Designing a minibinder for a Lutibacter cysteine hydrolase

The target is a YiiX/YebB-like N1pC/P60 family cysteine hydrolase from Lutibacter.

Target sequence: MKDVKNGDLILRCGRSTESYAIHLADSNAEFTHIGIIKIENNIPYVIHAVPHKNNFIKKERLNEFLNPKKASKVAIYRTNFNSTILKNVVMQANTFFEKKYIFDNEYNLQTNTKLYCTELILKSFQNAGIHLNVQTKKIKYVIGNHAIIFPSEFTKKPHFKRVI

Starting binder: MDSAKKLDKAVEKNPNKEEIEKAAKEFVKEAKKLRGGKPKTKKEALKKAKKIEKKLDFEFDDSPEGAISFLQSIEDMEKLLGLN

Co-folded model of the target and the binder:
Amino acid sequence: MKDVKNGDLILRCGRSTESYAIHLADSNAEFTHIGIIKIENNIPYVIHAVPHKNNFIKKERLNEFLNPKKASKVAIYRTNFNSTILKNVVMQANTFFEKKYIFDNEYNLQTNTKLYCTELILKSFQNAGIHLNVQTKKIKYVIGNHAIIFPSEFTKKPHFKRVI
Amino acid sequence: MDSAKKLDKAVEKNPNKEEIEKAAKEFVKEAKKLRGGKPKTKKEALKKAKKIEKKLDFEFDDSPEGAISFLQSIEDMEKLLGLN
Repeated sequence: MKDVKNGDLILRCGRSTESYAIHLADSNAEFTHIGIIKIENNIPYVIHAVPHKNNFIKKERLNEFLNPKKASKVAIYRTNFNSTILKNVVMQANTFFEKKYIFDNEYNLQTNTKLYCTELILKSFQNAGIHLNVQTKKIKYVIGNHAIIFPSEFTKKPHFKRVI
Repeated sequence: MDSAKKLDKAVEKNPNKEEIEKAAKEFVKEAKKLRGGKPKTKKEALKKAKKIEKKLDFEFDDSPEGAISFLQSIEDMEKLLGLN
């Protein structure tokens, strides 16, 4: 996958029960997880929120994110924002990693120190001054009637075009 | 073919929701039996998740946090499928 650029959104359909729960909750889901690409010294990294040891925001090499044991499908969506804006968006995402923000298992949009995969993306753009108009969906079958943002909210926006 | 592999295959083929729901119902029923009661601690969550992983051959992130997420997602699927 040689053509990724800084600020690309990368999506995967995960081989996990968390991913399968999203498939059941979002009837049109092609992808169940989202991250953002950061290019460092010509090496692509993915910054994303995923459950793992200590639940810190994860920054891993692209080939690890694309590991077939973790991902059954992948896509890259690219934005038409200029490179200066995207550099800032990516810096905001990297700050969540550097400050050891924690994955938000409760899907609470009001919590600024705990994030989930789509909230990470939304807040990175917001902190860069870009307001993406994404919609939340209420999951009436989950205790507490949580409102969450599905990855499909980003892939359907005209700002983002699938390039892989 | 066990229920975990059926679920993986159903999602991978990108089939209609009905096929995913059918495979998921089988998996959730088996996973809940193996889990037994809900875990009260991070260490208990890890033990229960490892039991499911071994018996159903379904991987999760090998950490207490991954185990909690794995077990919670099984409960989420159960509720979304209307099995309770």

All structures and binding outcomes here come from computed predictions of the interface, not from measurement.

1. Binder Glu65, in helix 4, lies against target Lys53, Asn54 and Asn55 and hydrogen-bonds to the Asn54 backbone. What does E65L do? Result: It is predicted to diminish binding sharply. No reliable pose emerges, perhaps because a leucine side chain cannot hydrogen-bond to this polar loop. The starting design remains the incumbent, the best so far, and only improvements replace it.

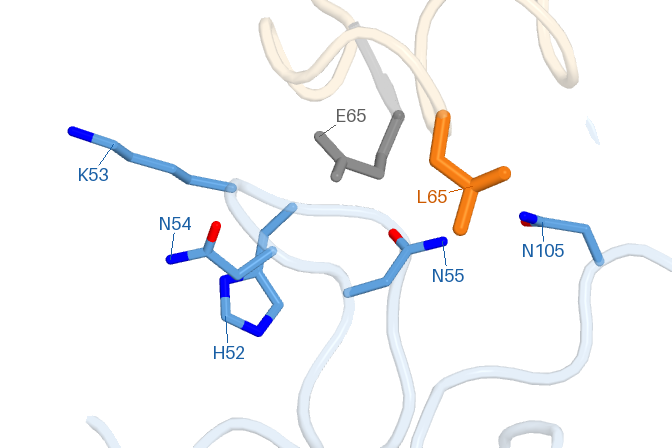
E65L, with the old side chain gray, the new one orange, and target residues including Lys53, Asn54 and Asn55 blue. Throughout, dashed lines are the polar contacts of just the one model drawn; some don't hold up in repeat predictions, and the text doesn't count them.

2. Binder Glu21, in helix 2, grazes target Leu24, while Leu80, in helix 4, meets target Leu24, Ala25 and Tyr141. How does E21K+L80F fare? Result: The pair is predicted to be very harmful. The binder's placement becomes uncertain, and either the charge reversal or the bulky ring could be responsible.

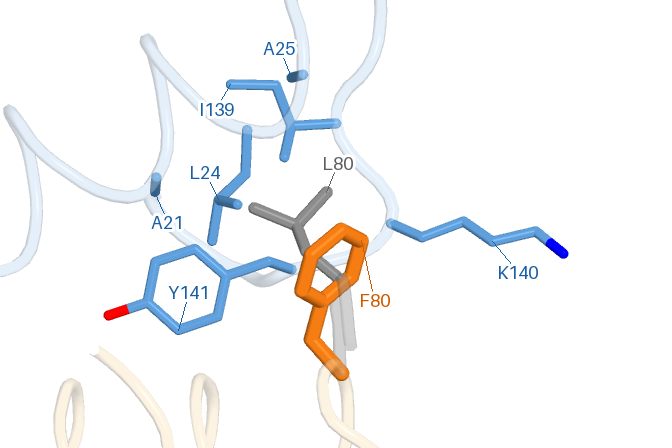
L80F near target Leu24, Ala25 and Tyr141.

3. What about L80M alone, at that same hydrophobic patch? Result: Affinity is expected to fall. Methionine touches target Ala21 and Leu24 but gives up Ala25 and Tyr141, suggesting that a flexible, unbranched chain fits less well.

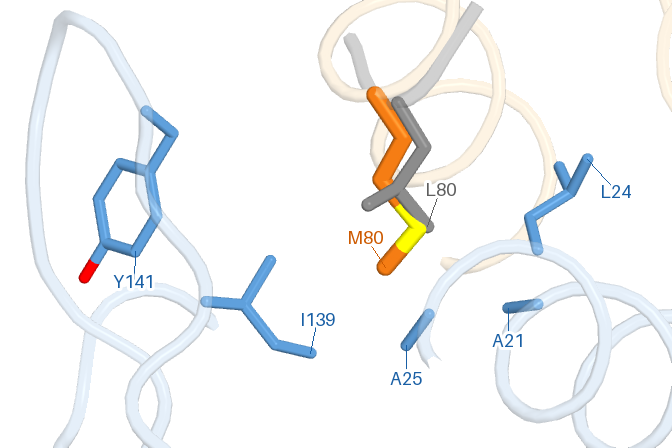
L80M near target Ala21, Leu24, Ala25 and Tyr141.

4. Binder Phe70, in helix 4, rests on target Thr17, and its backbone hydrogen-bonds to target Glu18. What follows from F70Q? Result: This change is predicted to diminish binding. There is no dependable pose to inspect, but polar glutamine may be a poor substitute for the ring's packing.

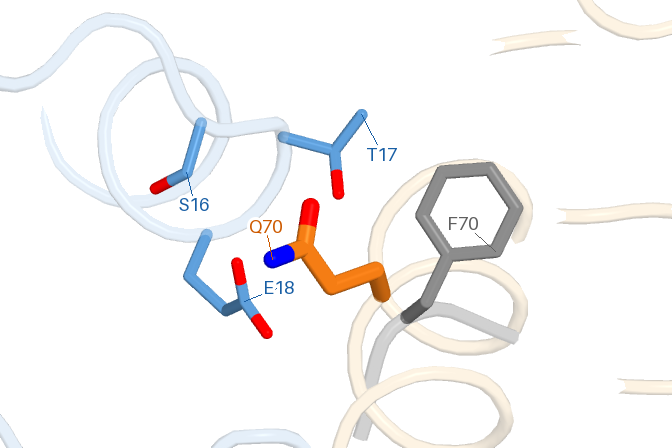
F70Q beside target Ser16, Thr17 and Glu18.

5. Binder Ser69, in helix 4, hydrogen-bonds to target Glu18 and touches target Pro51. Does S69G matter? Result: It is predicted to be harmful. Glycine only brushes Glu18 and loses Pro51, so this position may need a side chain.

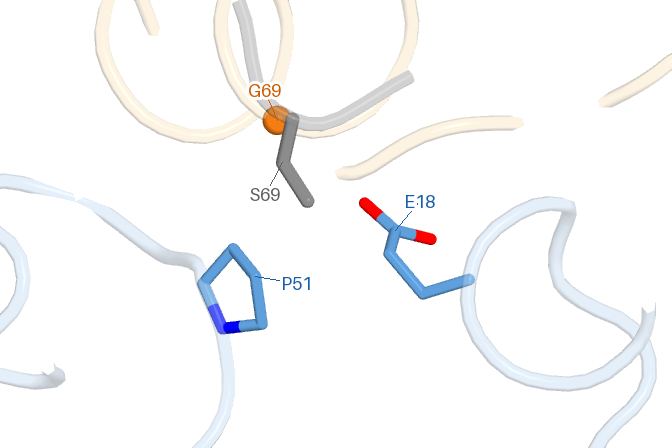
S69G beside target Glu18 and Pro51.

6. One turn along, binder Ser73 sits against target Thr17 and Glu18, hydrogen-bonding to the former. What does S73G do? Result: It is expected to enhance affinity, and this design becomes the incumbent. Glycine itself makes little contact, but binder Ile74 now reaches Thr17, and the backbone bond from binder Phe70 moves from Glu18 to Thr17. Removing the side chain probably lets the helix seat better.

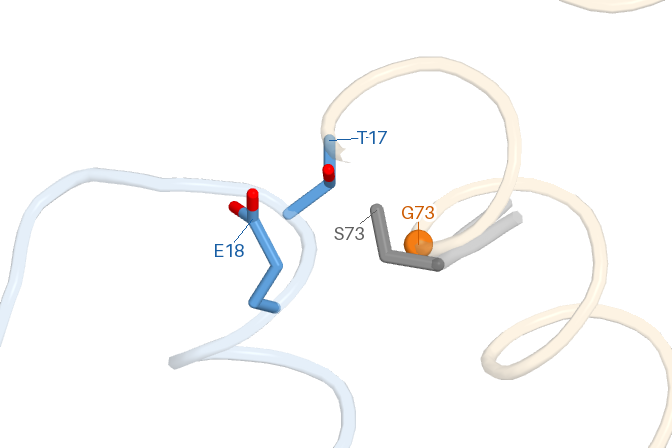
S73G beside target Thr17 and Glu18.

7. Binder loop residue Asp61 touches target His52, and Asp76, in helix 4, skims target Ala21. What comes of D61G+D76V? Result: The pair is predicted to be harmless, with no gain, so the incumbent stays. Gly61 loses its contact while Val76 meets target Ala21 and Val142; the two effects may cancel.

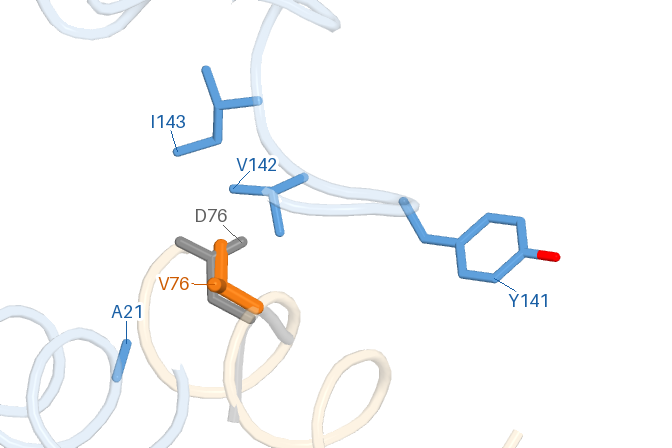
D76V near target Ala21, Val142 and Ile143.

8. Binder loop residue Glu59 forms a salt bridge with target Lys69, and Gly73 lies lightly over target Thr17, Glu18 and Ala21. How does E59A+G73S compare? Result: A large loss of affinity is expected. The bridge disappears, and serine regains its Thr17 hydrogen bond. Step 6 suggests that serine is part of the cost, though the share due to E59A is unknown.

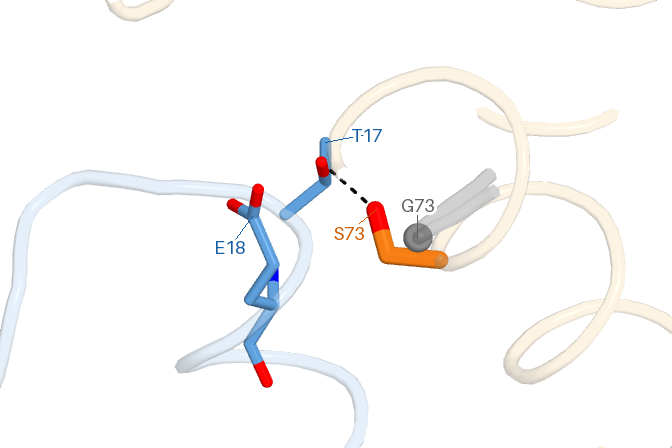
G73S beside target Thr17 and Glu18.

9. Binder Ser69 still contacts target Glu18 and Pro51, while Leu81, in helix 4, leans on target Leu24. What does S69A+L81V bring? Result: Predicted binding is about the same, and neither change is kept. Val81 retains Leu24, and Ala69 touches both of serine's partners without the hydrogen bond, which therefore looks dispensable.

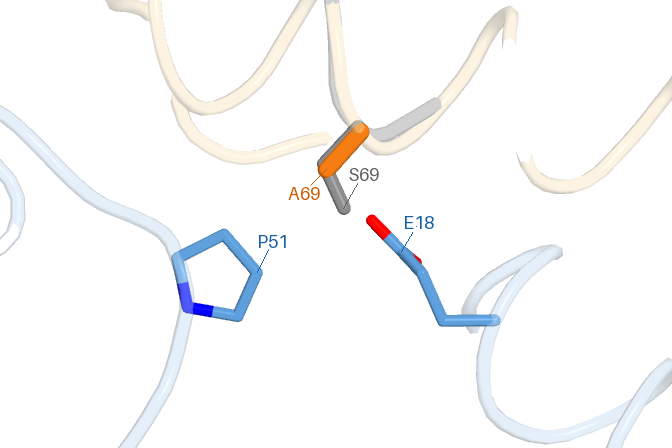
S69A beside target Glu18 and Pro51.

10. Binder Ser63 lies in a loop against target Lys53. What is the effect of S63I? Result: It is predicted to be very harmful. The binder finds no convincing pose, possibly because a bulky hydrophobic group is ill suited to this polar spot.

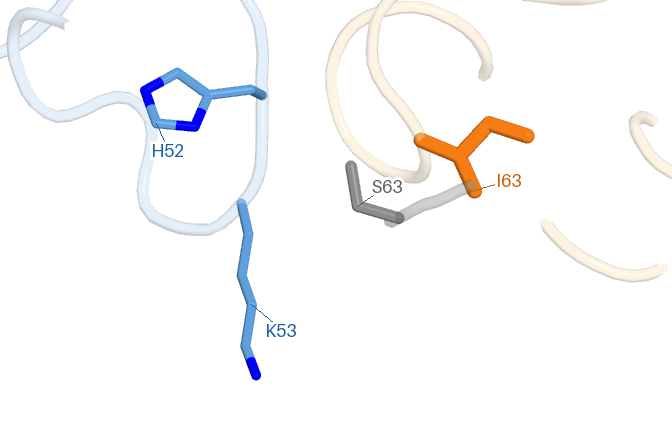
S63I laid onto the earlier design's pose, near target His52 and Lys53.

11. Binder Ile20, in helix 2, grazes target Leu24, and Leu80 now covers target Ala21, Leu24 and Ala25. How does I20T+L80I fare? Result: The pair is predicted to boost binding greatly, and both changes enter the incumbent. Ile80 keeps those contacts and adds target Val142, while Thr20 brushes target His23, Leu24 and Asn28. New hydrogen bonds involving backbone link binder Glu12 to target Lys73 and binder Asn14 to target Asn28. Isoleucine's shape may suit the patch, but neither change is tested alone.

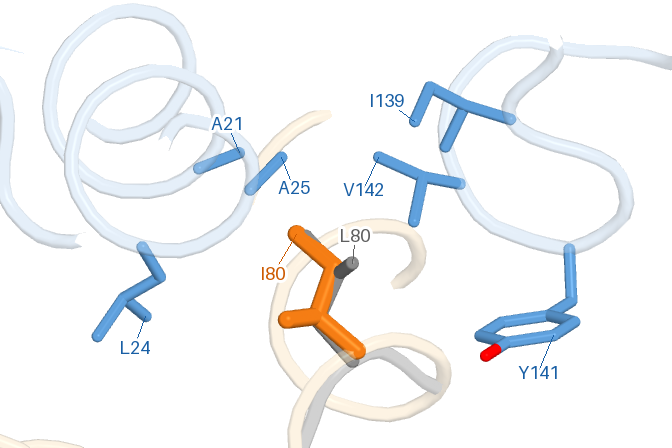
L80I among target Ala21, Leu24, Ala25 and Val142.

12. Binder Glu59 now scarcely reaches target Lys69, while Phe70 holds target Thr17 through packing and a backbone hydrogen bond. What does E59D+F70P do? Result: It is expected to reduce affinity. Asp59 stays peripheral, and Pro70 keeps the bond but not the packing. Binder Asp61 and Glu65 also lose target His52 and Asn54, respectively. Losing the ring could explain this, as in step 4, though E59D may contribute.

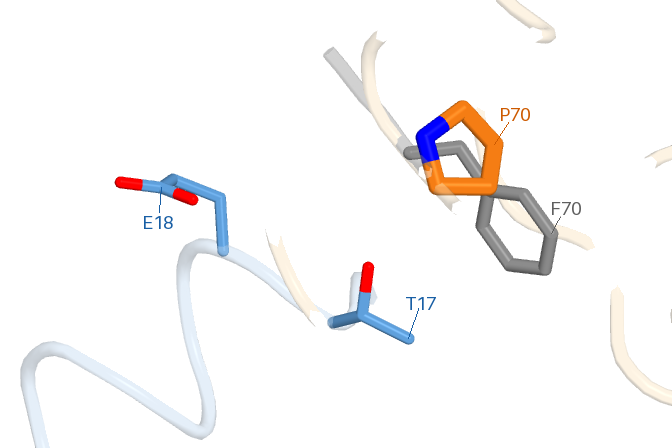
F70P beside target Thr17 and Glu18.

13. Binder Val11, in helix 1, nestles against target Tyr20 and His23. What happens with V11L? Result: Predicted binding drops steeply. Leucine keeps both partners, but binder Asp8 loses its packing against target Arg15, and binder Glu12 loses its Arg15 salt bridge and its contact with target Ser72. The extra bulk may displace helix 1.

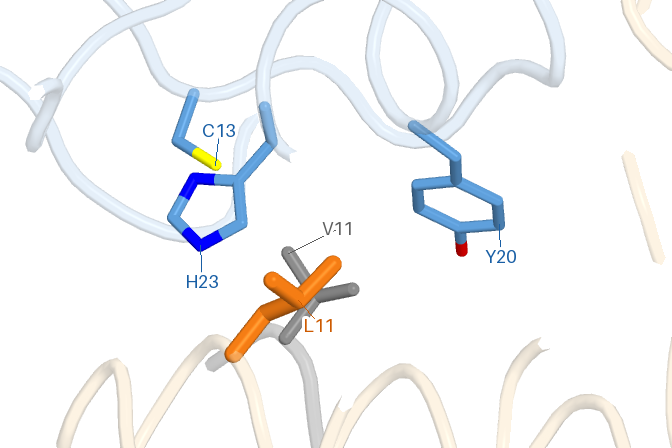
V11L near target Cys13, Tyr20 and His23.

14. Binder Ser69 continues to bond to target Glu18 and touch target Pro51. How does S69N compare? Result: It is predicted to be harmless but no better, and is not kept. Asparagine retains only Pro51. Together with steps 5 and 9, this suggests that the packing matters more than the hydrogen bond.

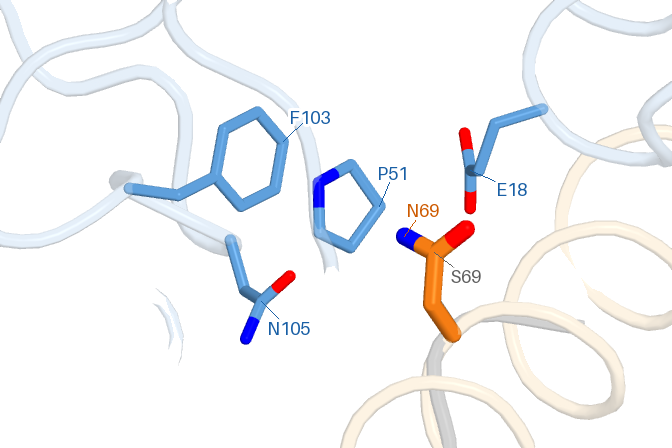
S69N near target Glu18, Pro51 and Asn105.

15. Binder Glu12 pairs with target Arg15 and contacts Ser72 and Lys73 there; binder Met77, in helix 4, spans target Thr17, Tyr20, Ala21 and Leu24. What follows from E12K+M77I? Result: Expected affinity hardly moves, so the incumbent stands. Ile77 keeps methionine's partners, and Lys12 loses only the salt bridge. A new backbone hydrogen bond from binder Asp57 to Arg15 may compensate.

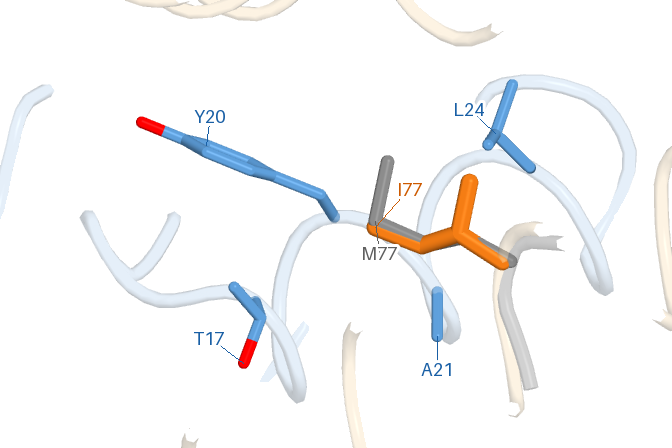
M77I among target Thr17, Tyr20, Ala21 and Leu24.

16. Binder Leu7, in helix 1, presses on target Tyr20, and Glu21 skims target Leu24. What does L7V+E21K do? Result: The pair is predicted to diminish binding severely. Both contacts persist, and although binder Asn14 loses its bond to target Asn28, the contacts do not readily explain so large a drop. E21K also appears in step 2, making it suspect, but it is never isolated.

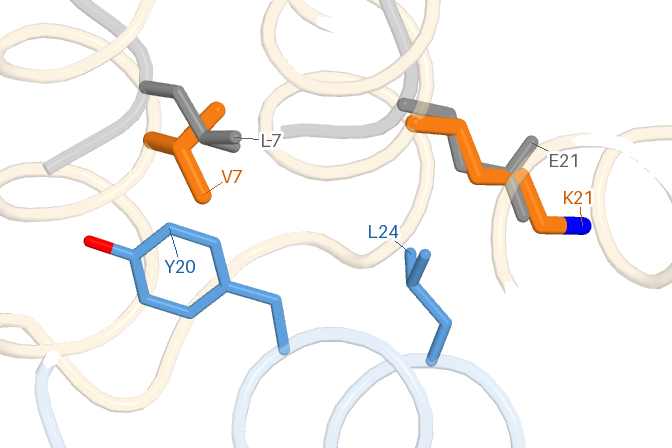
L7V+E21K near target Tyr20 and Leu24.

17. Binder Asp76 just reaches target Ala21 and Ile143. What comes of D76M? Result: It is predicted to be helpful and joins the incumbent. Methionine settles against both residues, probably suiting their nonpolar surface better than a carboxylate does. Binder Ser63 and Gln72 gain hydrogen bonds to the backbones of target Lys53 and Asn105, respectively, while binder Ser69 loses its bond to target Glu18.

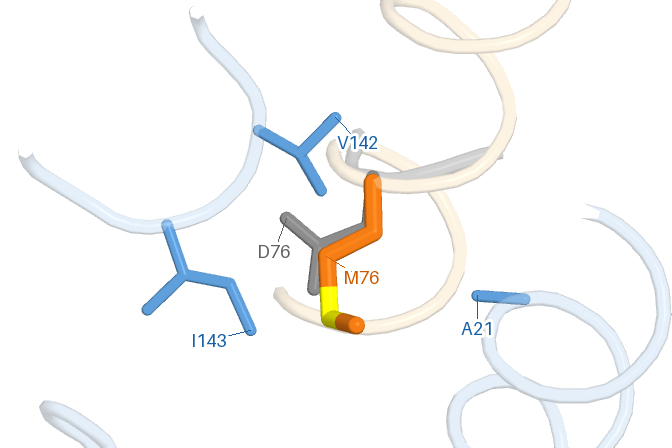
D76M near target Ala21, Val142 and Ile143.

The best design carries I20T+S73G+D76M+L80I. Its interface is confidently modelled, and it is predicted to bind far better than the start.

Final binder: MDSAKKLDKAVEKNPNKEETEKAAKEFVKEAKKLRGGKPKTKKEALKKAKKIEKKLDFEFDDSPEGAISFLQGIEMMEKILGLN

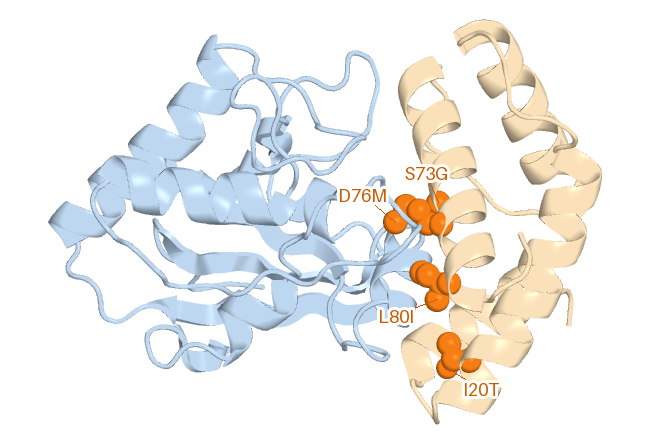
The final complex, with the target pale blue, the binder pale orange and side chains that differ from the start as orange spheres.

The predictions favor a binder that lays helix 4 along the target helix running from Thr17 to Ala25. On the binder, that means glycine at 73, phenylalanine at 70, and hydrophobic side chains at 76, 77, 80 and 81, with Met76 and Ile80 extending to target Ile143 and Val142. Position 69 appears to need a modest side chain that reaches target Pro51. Binder Leu7 and Val11 cover target Tyr20, while polar Ser63 and Glu65 hold the target loop around Lys53.

The predictions argue against large hydrophobic residues at binder positions 63 and 65, leucine at 11, glycine at 69, glutamine at 70 and methionine at 80. Lysine at 21 also deserves caution, though that evidence comes only from paired changes.